Side-chain recognition between a minibinder and ribonuclease VapC

The target is ribonuclease VapC from Micrococcales, a member of a family of RNA-cleaving toxins from toxin-antitoxin systems.

Target sequence: MLLCDVNVLVAAHRPDHPHHAAARSWLQAAVNGVEAVVVPDVVASGFVRVVTHARVFEVPTPLDGAFGFLRELTRGPAVVAMPPVDGLVDRLEAVCREADARGSLVSDALLATYAVALGARLVTFDRDFRRFDALSLLELRA

The starting design is a minibinder of 74 residues with three helices: NEEDEEAEKLIEKLAELLLPDDSSEFDKLKRDFKKKLAKMSKSKAKKFRAKFLSAAAKKLLSSSSSSSSSSSSQ

Predicted complex (target, then binder):
Amino acid sequence: MLLCDVNVLVAAHRPDHPHHAAARSWLQAAVNGVEAVVVPDVVASGFVRVVTHARVFEVPTPLDGAFGFLRELTRGPAVVAMPPVDGLVDRLEAVCREADARGSLVSDALLATYAVALGARLVTFDRDFRRFDALSLLELRA
Amino acid sequence: NEEDEEAEKLIEKLAELLLPDDSSEFDKLKRDFKKKLAKMSKSKAKKFRAKFLSAAAKKLLSSSSSSSSSSSSQ
């Protein structure tokens, strides 16, 4: 099971992202592959928030473009609904305490918590996820 | 090196100013960041642009609407 980080979706969607070619190629293969792909609701919401943000992109993605990308993504044959995670609050607390994750790091800790609970690999360009000891990573290269 | 440290510091300030209330300061720092990228090699400029996009994504994912962080350093 592969769990996509928001930066993978942003890079795959935006041609002006420095990692666009790597992210698009990987995502296109993954959604048509044999390993299940999950996109948490927090990642889908975060994707829309990032690509529509005028301070992040000079020409932001219109809402139709952002939701069009998400609908196309979920039509991929390998893309499945994320299973429920039992005891999420206790699991998240344990991850935050182990990694000393506070403030802005708690969103990373949440994704790590989902990946560990589901036995998934977290797919990201972000090396900061290495701080989560139990987390299995698939680090994409630029 | 000092140019790399300055670029990273600008990225941190830009990420903190993604909230709506500080548009004039954001615009000034964004111009400075673009000028620094223009003086870099193509490879280094791509690296710092990717760092900005990563920092921006993290800030937006972690921020709630109208949160004020006034806590001082330890």

The site on the target includes a loop from D16 to H19, a second loop from H53 to E58, a helical surface bearing V6, G46, R49 and V50, and a polar region where S104 and S107 accompany the acidic D108, D126 and D128. Every complex described here is a computed model, and every binding outcome is predicted from such models rather than measured.

The binder's third helix makes most of the starting contacts, while its first two helices and the loop between them meet the target's H53 to E58 loop. Each candidate is made from the current lead, the best design so far, and compared with it.

The first candidate is F26->E/L53->T/L60->S. Binder F26, in helix 2, rests against target R55. In helix 3, L53 touches target H17 and F57, and L60 lies against target R49, V50 and H53. If we introduce these swaps, we expect looser binding. The model cannot place the variant reliably. Lost nonpolar contact is a likely cause, though no single swap can be blamed.

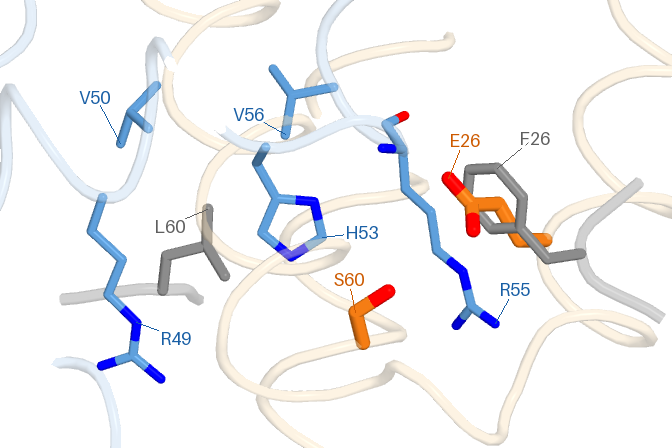
L60->S and F26->E are overlaid on the earlier pose near target R49, V50, H53 and R55, with old side chains gray, new ones orange and target residues blue. Each close-up shows one of several predicted models, with close polar atoms joined by dashes; some don't hold up in repeat predictions, and the text doesn't count them.

R49->F/F52->R/L53->E alters helix 3, where binder R49 pairs with target D16, F52 covers target V56, and L53 meets target H17 and F57. In the prediction, this mutant looks like a step backward. Its pose is uncertain, but charges may suit these largely nonpolar contacts poorly.

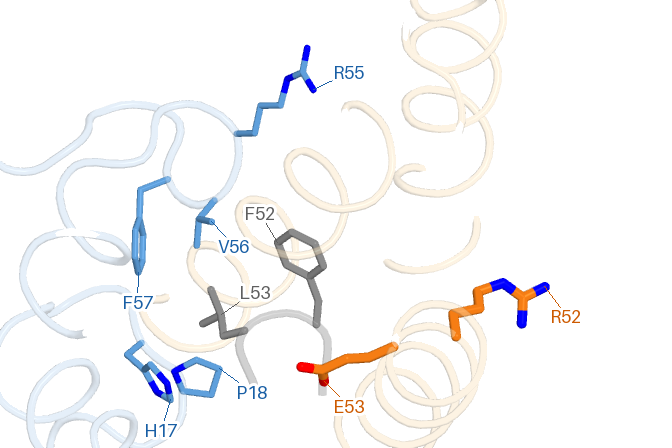
F52->R and L53->E are overlaid on the earlier pose near target H17, V56 and F57.

F26->Y adds a hydroxyl to the binder ring that lies against target R55. The swap pushes predicted binding essentially nowhere. No dependable pose emerges, although tyrosine could plausibly offer the arginine the same flat face.

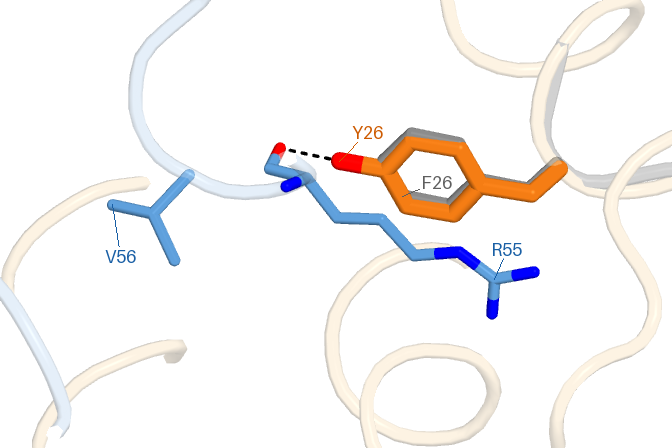
F26->Y is shown beside target R55 and V56.

K34->Q replaces a helix 2 lysine that forms a salt bridge with target E58. This variant is about level with the current lead in predicted binding. Glutamine only grazes E58, while binder D21 gains a backbone hydrogen bond to target R55. The bridge may be worth little, or the new bond may offset its loss.

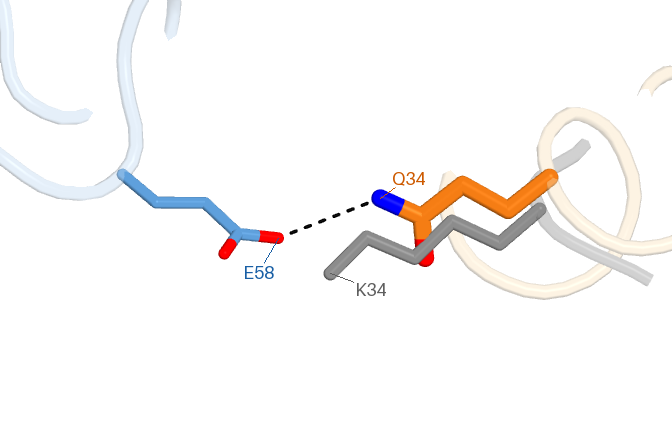
K34->Q is shown beside target E58.

L17->Q changes a helix 1 residue whose backbone hydrogen bonds to target R55. According to the structural model, the swap leaves binding essentially unaffected. Glutamine keeps the bond, presumably because a main-chain contact asks little of the side chain.

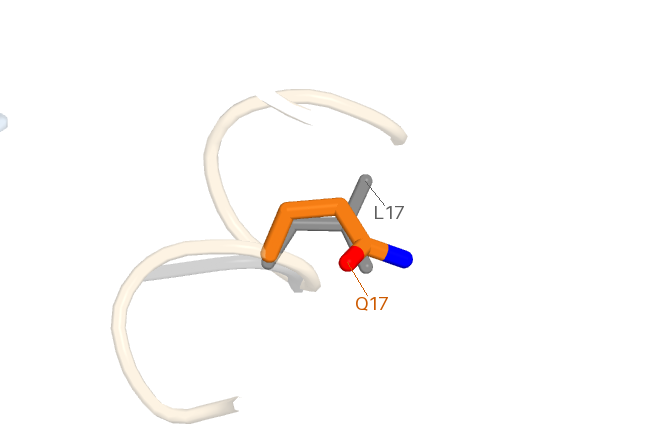
L17->Q is shown with no target residue near enough to draw.

L53->Y puts an aromatic ring where the binder's leucine meets target H17 and F57. If we introduce it, we expect steady binding. The new contacts are unresolved, but the result suggests that another bulky, partly nonpolar residue is tolerated here.

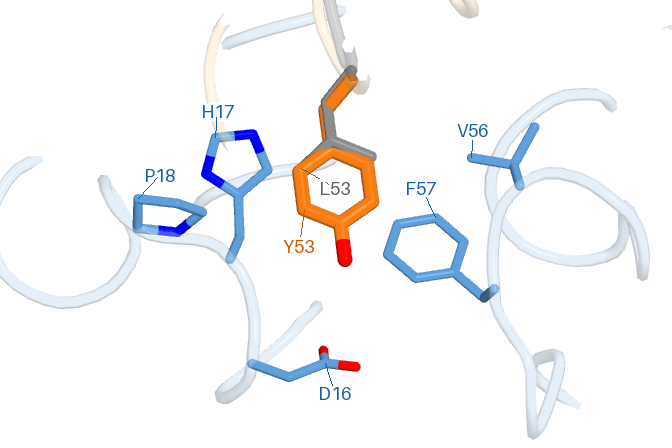
L53->Y is shown among target D16, H17, P18, V56 and F57.

D22->E/A50->F/A57->L enlarges three binder residues. D22, in the loop after helix 1, skims target R55. In helix 3, A50 sits against target P18 and H19, and A57 just reaches target V50. The mutant looks like a setback in the model. No pose is trustworthy; crowding at either alanine position is plausible, but the effects cannot be separated.

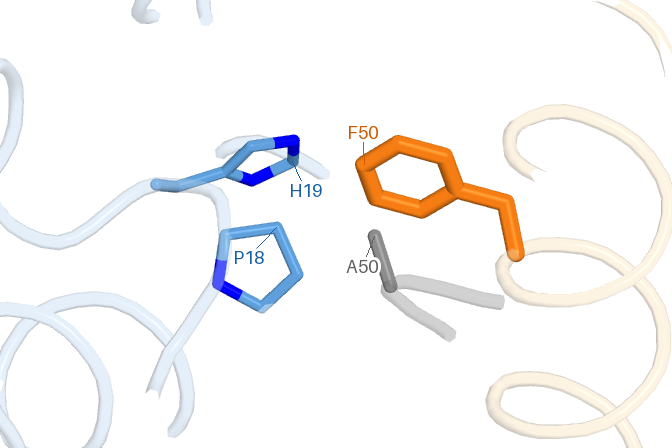
A50->F is overlaid on the earlier pose beside target P18 and H19.

K30->R changes a helix 2 lysine that only brushes target R55 and V56. The swap pushes predicted binding upward, and this candidate replaces the starting design as the current lead. Arginine hydrogen bonds to the backbone of target A54 and R55, and lies against target E58 in a salt bridge. Elsewhere, binder A57 settles onto target V50, and binder L18 leaves target V56. The broad guanidinium group probably helps by reaching backbone and carboxylate together, which is harder for lysine's single amine.

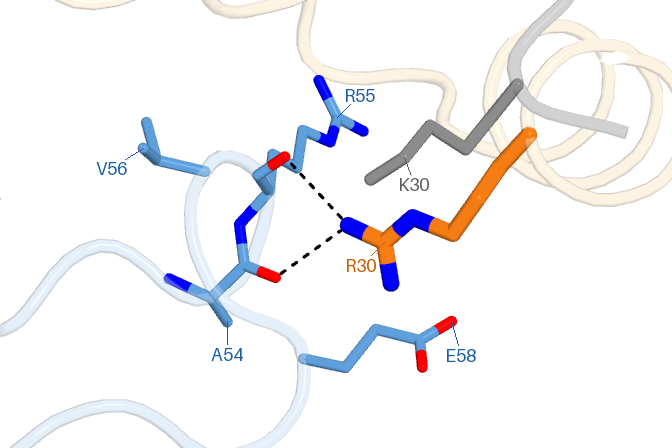
K30->R is shown with target A54, R55, V56 and E58.

L61->Y enlarges a helix 3 leucine nestled against target V6, G46 and V50. This variant is predicted to be a weaker binder than the current lead. Its placement is uncertain, but the long, rigid ring may not fit where leucine does.

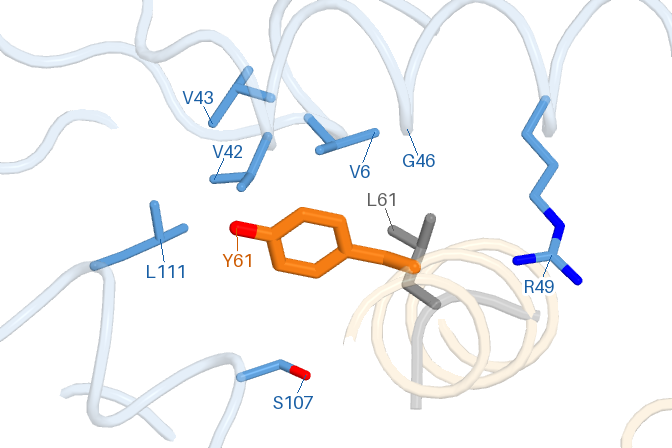
L61->Y is shown among target V6, V42, V43, G46 and L111.

D22->E/S23->D/R49->P changes two binder residues at the fringe of target R55, along with the helix 3 arginine that contacts target D16 and P18. According to the structural model, the combination greatly decreases binding. No reliable complex results. Proline, which interrupts a helix's backbone hydrogen bonding, is a natural suspect, although the other swaps may contribute.

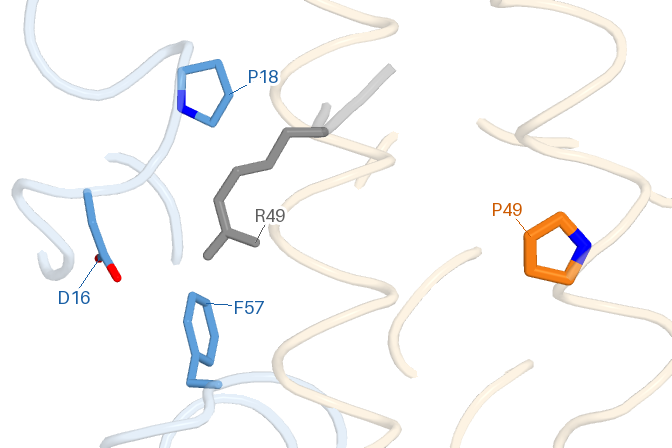
Binder R49->P is overlaid on the earlier pose near target D16, P18 and F57.

L61->E puts a carboxylate in place of the binder leucine touching target V6, G46 and V50. If we introduce it, we expect looser binding. The pose is again unresolved. Burying a charge is costly, and together with the tyrosine result this suggests a patch suited to a moderately sized nonpolar group.

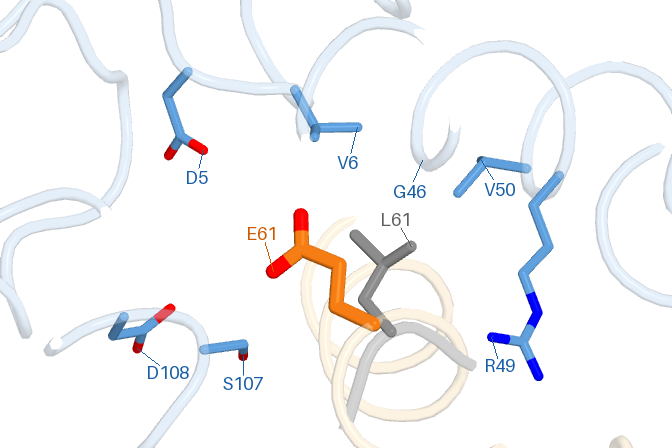
L61->E is shown among target D5, V6, G46, V50 and D108.

R49->Q neutralizes the binder arginine that pairs with target D16 and leans on target P18. In predicted binding, this mutant looks like a wash. Glutamine loses the salt bridge but still lies against P18, so the charge appears dispensable.

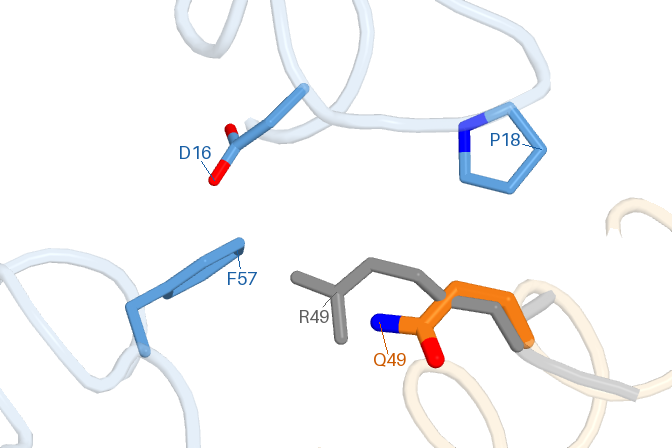
Binder R49->Q is shown near target D16, P18 and F57.

F26->L exchanges the binder ring on target R55 for a branched aliphatic group. The swap pushes predicted binding sharply downward. The model offers no firm pose. Since tyrosine is tolerated and leucine is not, the position probably needs an aromatic face, perhaps for a cation-pi interaction with the arginine.

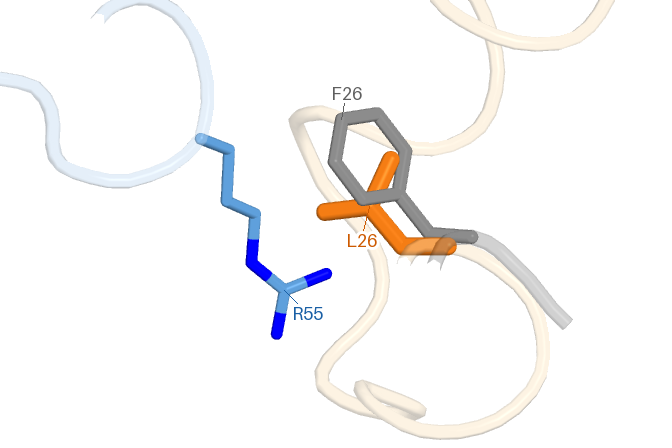
F26->L is shown beside target R55.

R30->E reverses the charge of the binder residue that engages target E58 and the backbone of target A54 and R55. The variant is a weaker binder than the current lead in the prediction. Its contacts cannot be assigned, but glutamate cannot donate arginine's hydrogen bonds and would likely repel E58.

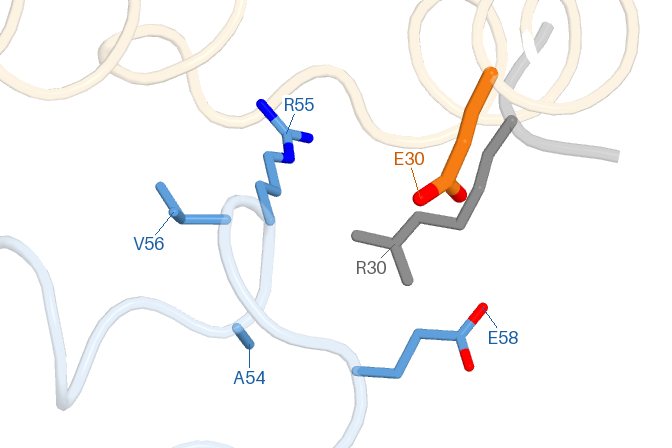
R30->E is shown with target A54, R55, V56 and E58.

L19->D changes a binder loop residue in only glancing contact with target R55. According to the structural model, binding stays about the same. Aspartate forms a salt bridge with target R49 and a hydrogen bond to target H53. Binder L18 adds a backbone hydrogen bond to that histidine and binder L60 gains contact with target R49, while binder L61 loses target V50. The contacts alone do not explain the flat result; the cost of stripping water from aspartate may cancel the gains.

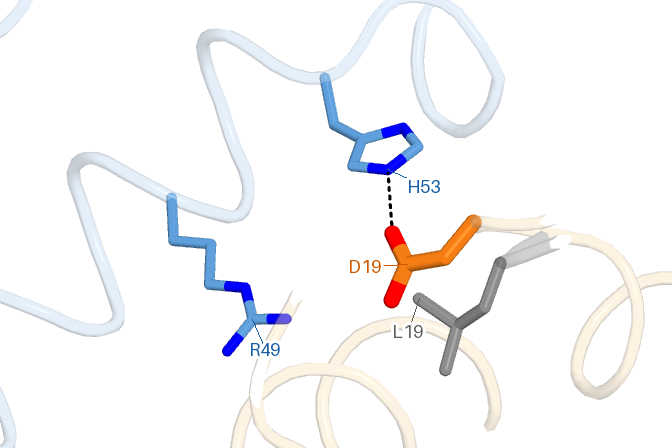
L19->D is shown beside target R49 and H53.

A57->P places proline in helix 3, where alanine rests on target V50. If we introduce it, we expect much looser binding. No pose can be trusted, but proline probably distorts the helix just ahead of binder K58, L60 and L61, all of which contact the target.

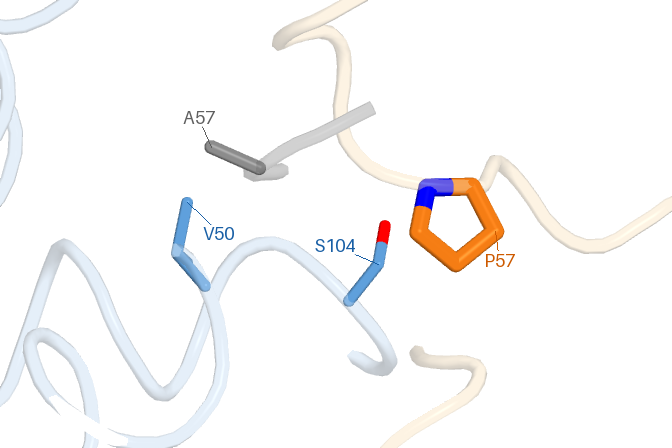
A57->P is overlaid on the earlier pose near target V50 and S104.

P20->V/S64->P/S67->D alters the binder's loop and tail. P20 makes a backbone hydrogen bond to target R55, while neither serine has a lasting target contact. In the prediction, this mutant looks like a large improvement, and it becomes the current lead, with R30 retained. V20 keeps the backbone bond, P64 grazes target R49, and D67 finds no regular partner. Binder D21 gains a backbone hydrogen bond to target R55 and binder L60 gains contact with target R49, while binder L61 loses target V50. These modest shifts do not readily explain so large a gain. Altered backbone preferences may matter, but no one swap can take the credit.

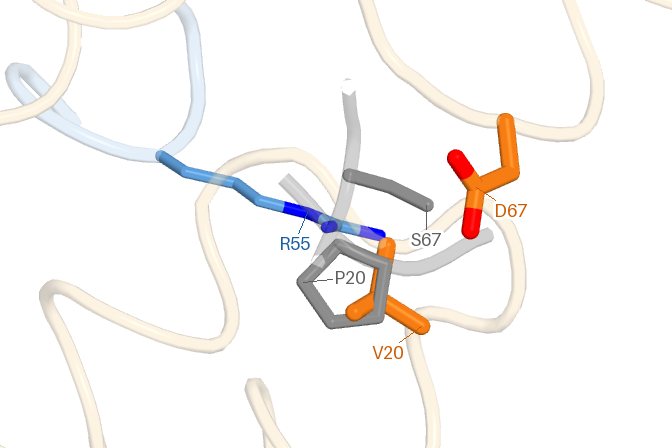
P20->V and S67->D are shown with target R55.

A56->T adds a branched, hydroxyl-bearing side chain to helix 3, where alanine sits against target V56. The swap pushes predicted binding upward and is kept in the current lead. Threonine itself hardly touches V56, but binder L61 regains target V50, while binder D21 loses its bond to target R55. The benefit may therefore be indirect, through a small reseating of the helix.

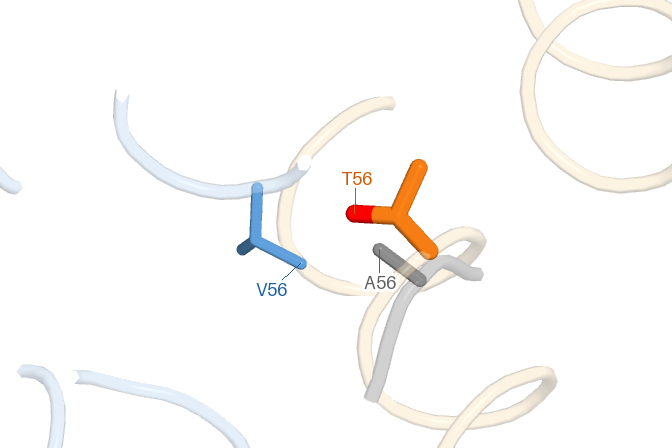
A56->T is shown beside target V56.

The best design overall carries P20->V/K30->R/A56->T/S64->P/S67->D. It is predicted to bind far better than the starting design, and its interface is modelled with confidence.

Final sequence: NEEDEEAEKLIEKLAELLLVDDSSEFDKLRRDFKKKLAKMSKSKAKKFRAKFLSATAKKLLSSPSSDSSSSSSQ

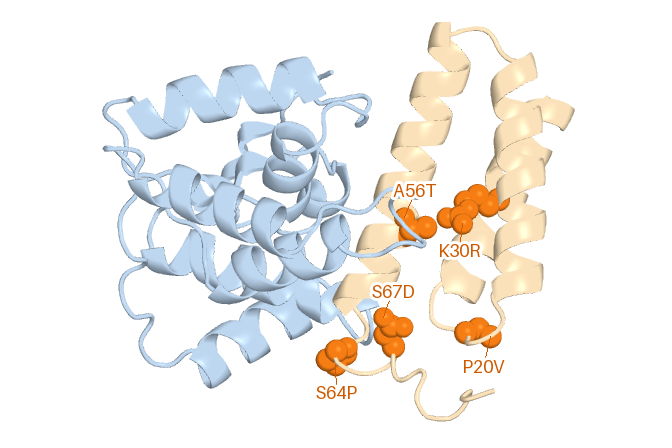
The final complex is shown with the target pale blue, the binder pale orange and the side chains that differ from the start as orange spheres.

Along the target's H53 to E58 loop, the predictions favor an aromatic ring at binder position 26, facing target R55, and arginine at position 30, reaching target E58 and the backbone of target A54. Binder positions 17, 18 and 20 hold R55 through backbone hydrogen bonds. Valine at 20, proline at 64 and aspartate at 67 are favored as a set.

Along binder helix 3, they favor leucine at 61 against target V6, G46 and V50, threonine at 56, and leucine or tyrosine at 53. The best design also keeps alanines at 50 and 57 and leucine at 60, though the evidence for these comes mostly from combined swaps. Binder K58 pairs with target D108, D126 and D128, but its contribution is untested. The salt bridges from binder K34 and R49 can each be given up with little predicted change.

The predictions argue against proline within helix 3, loss of the ring at 26, a negative charge at 30, and glutamate or tyrosine at 61. They favor an intact helix with well-fitted nonpolar side chains, beside an aromatic ring and an arginine that hold the target's loop.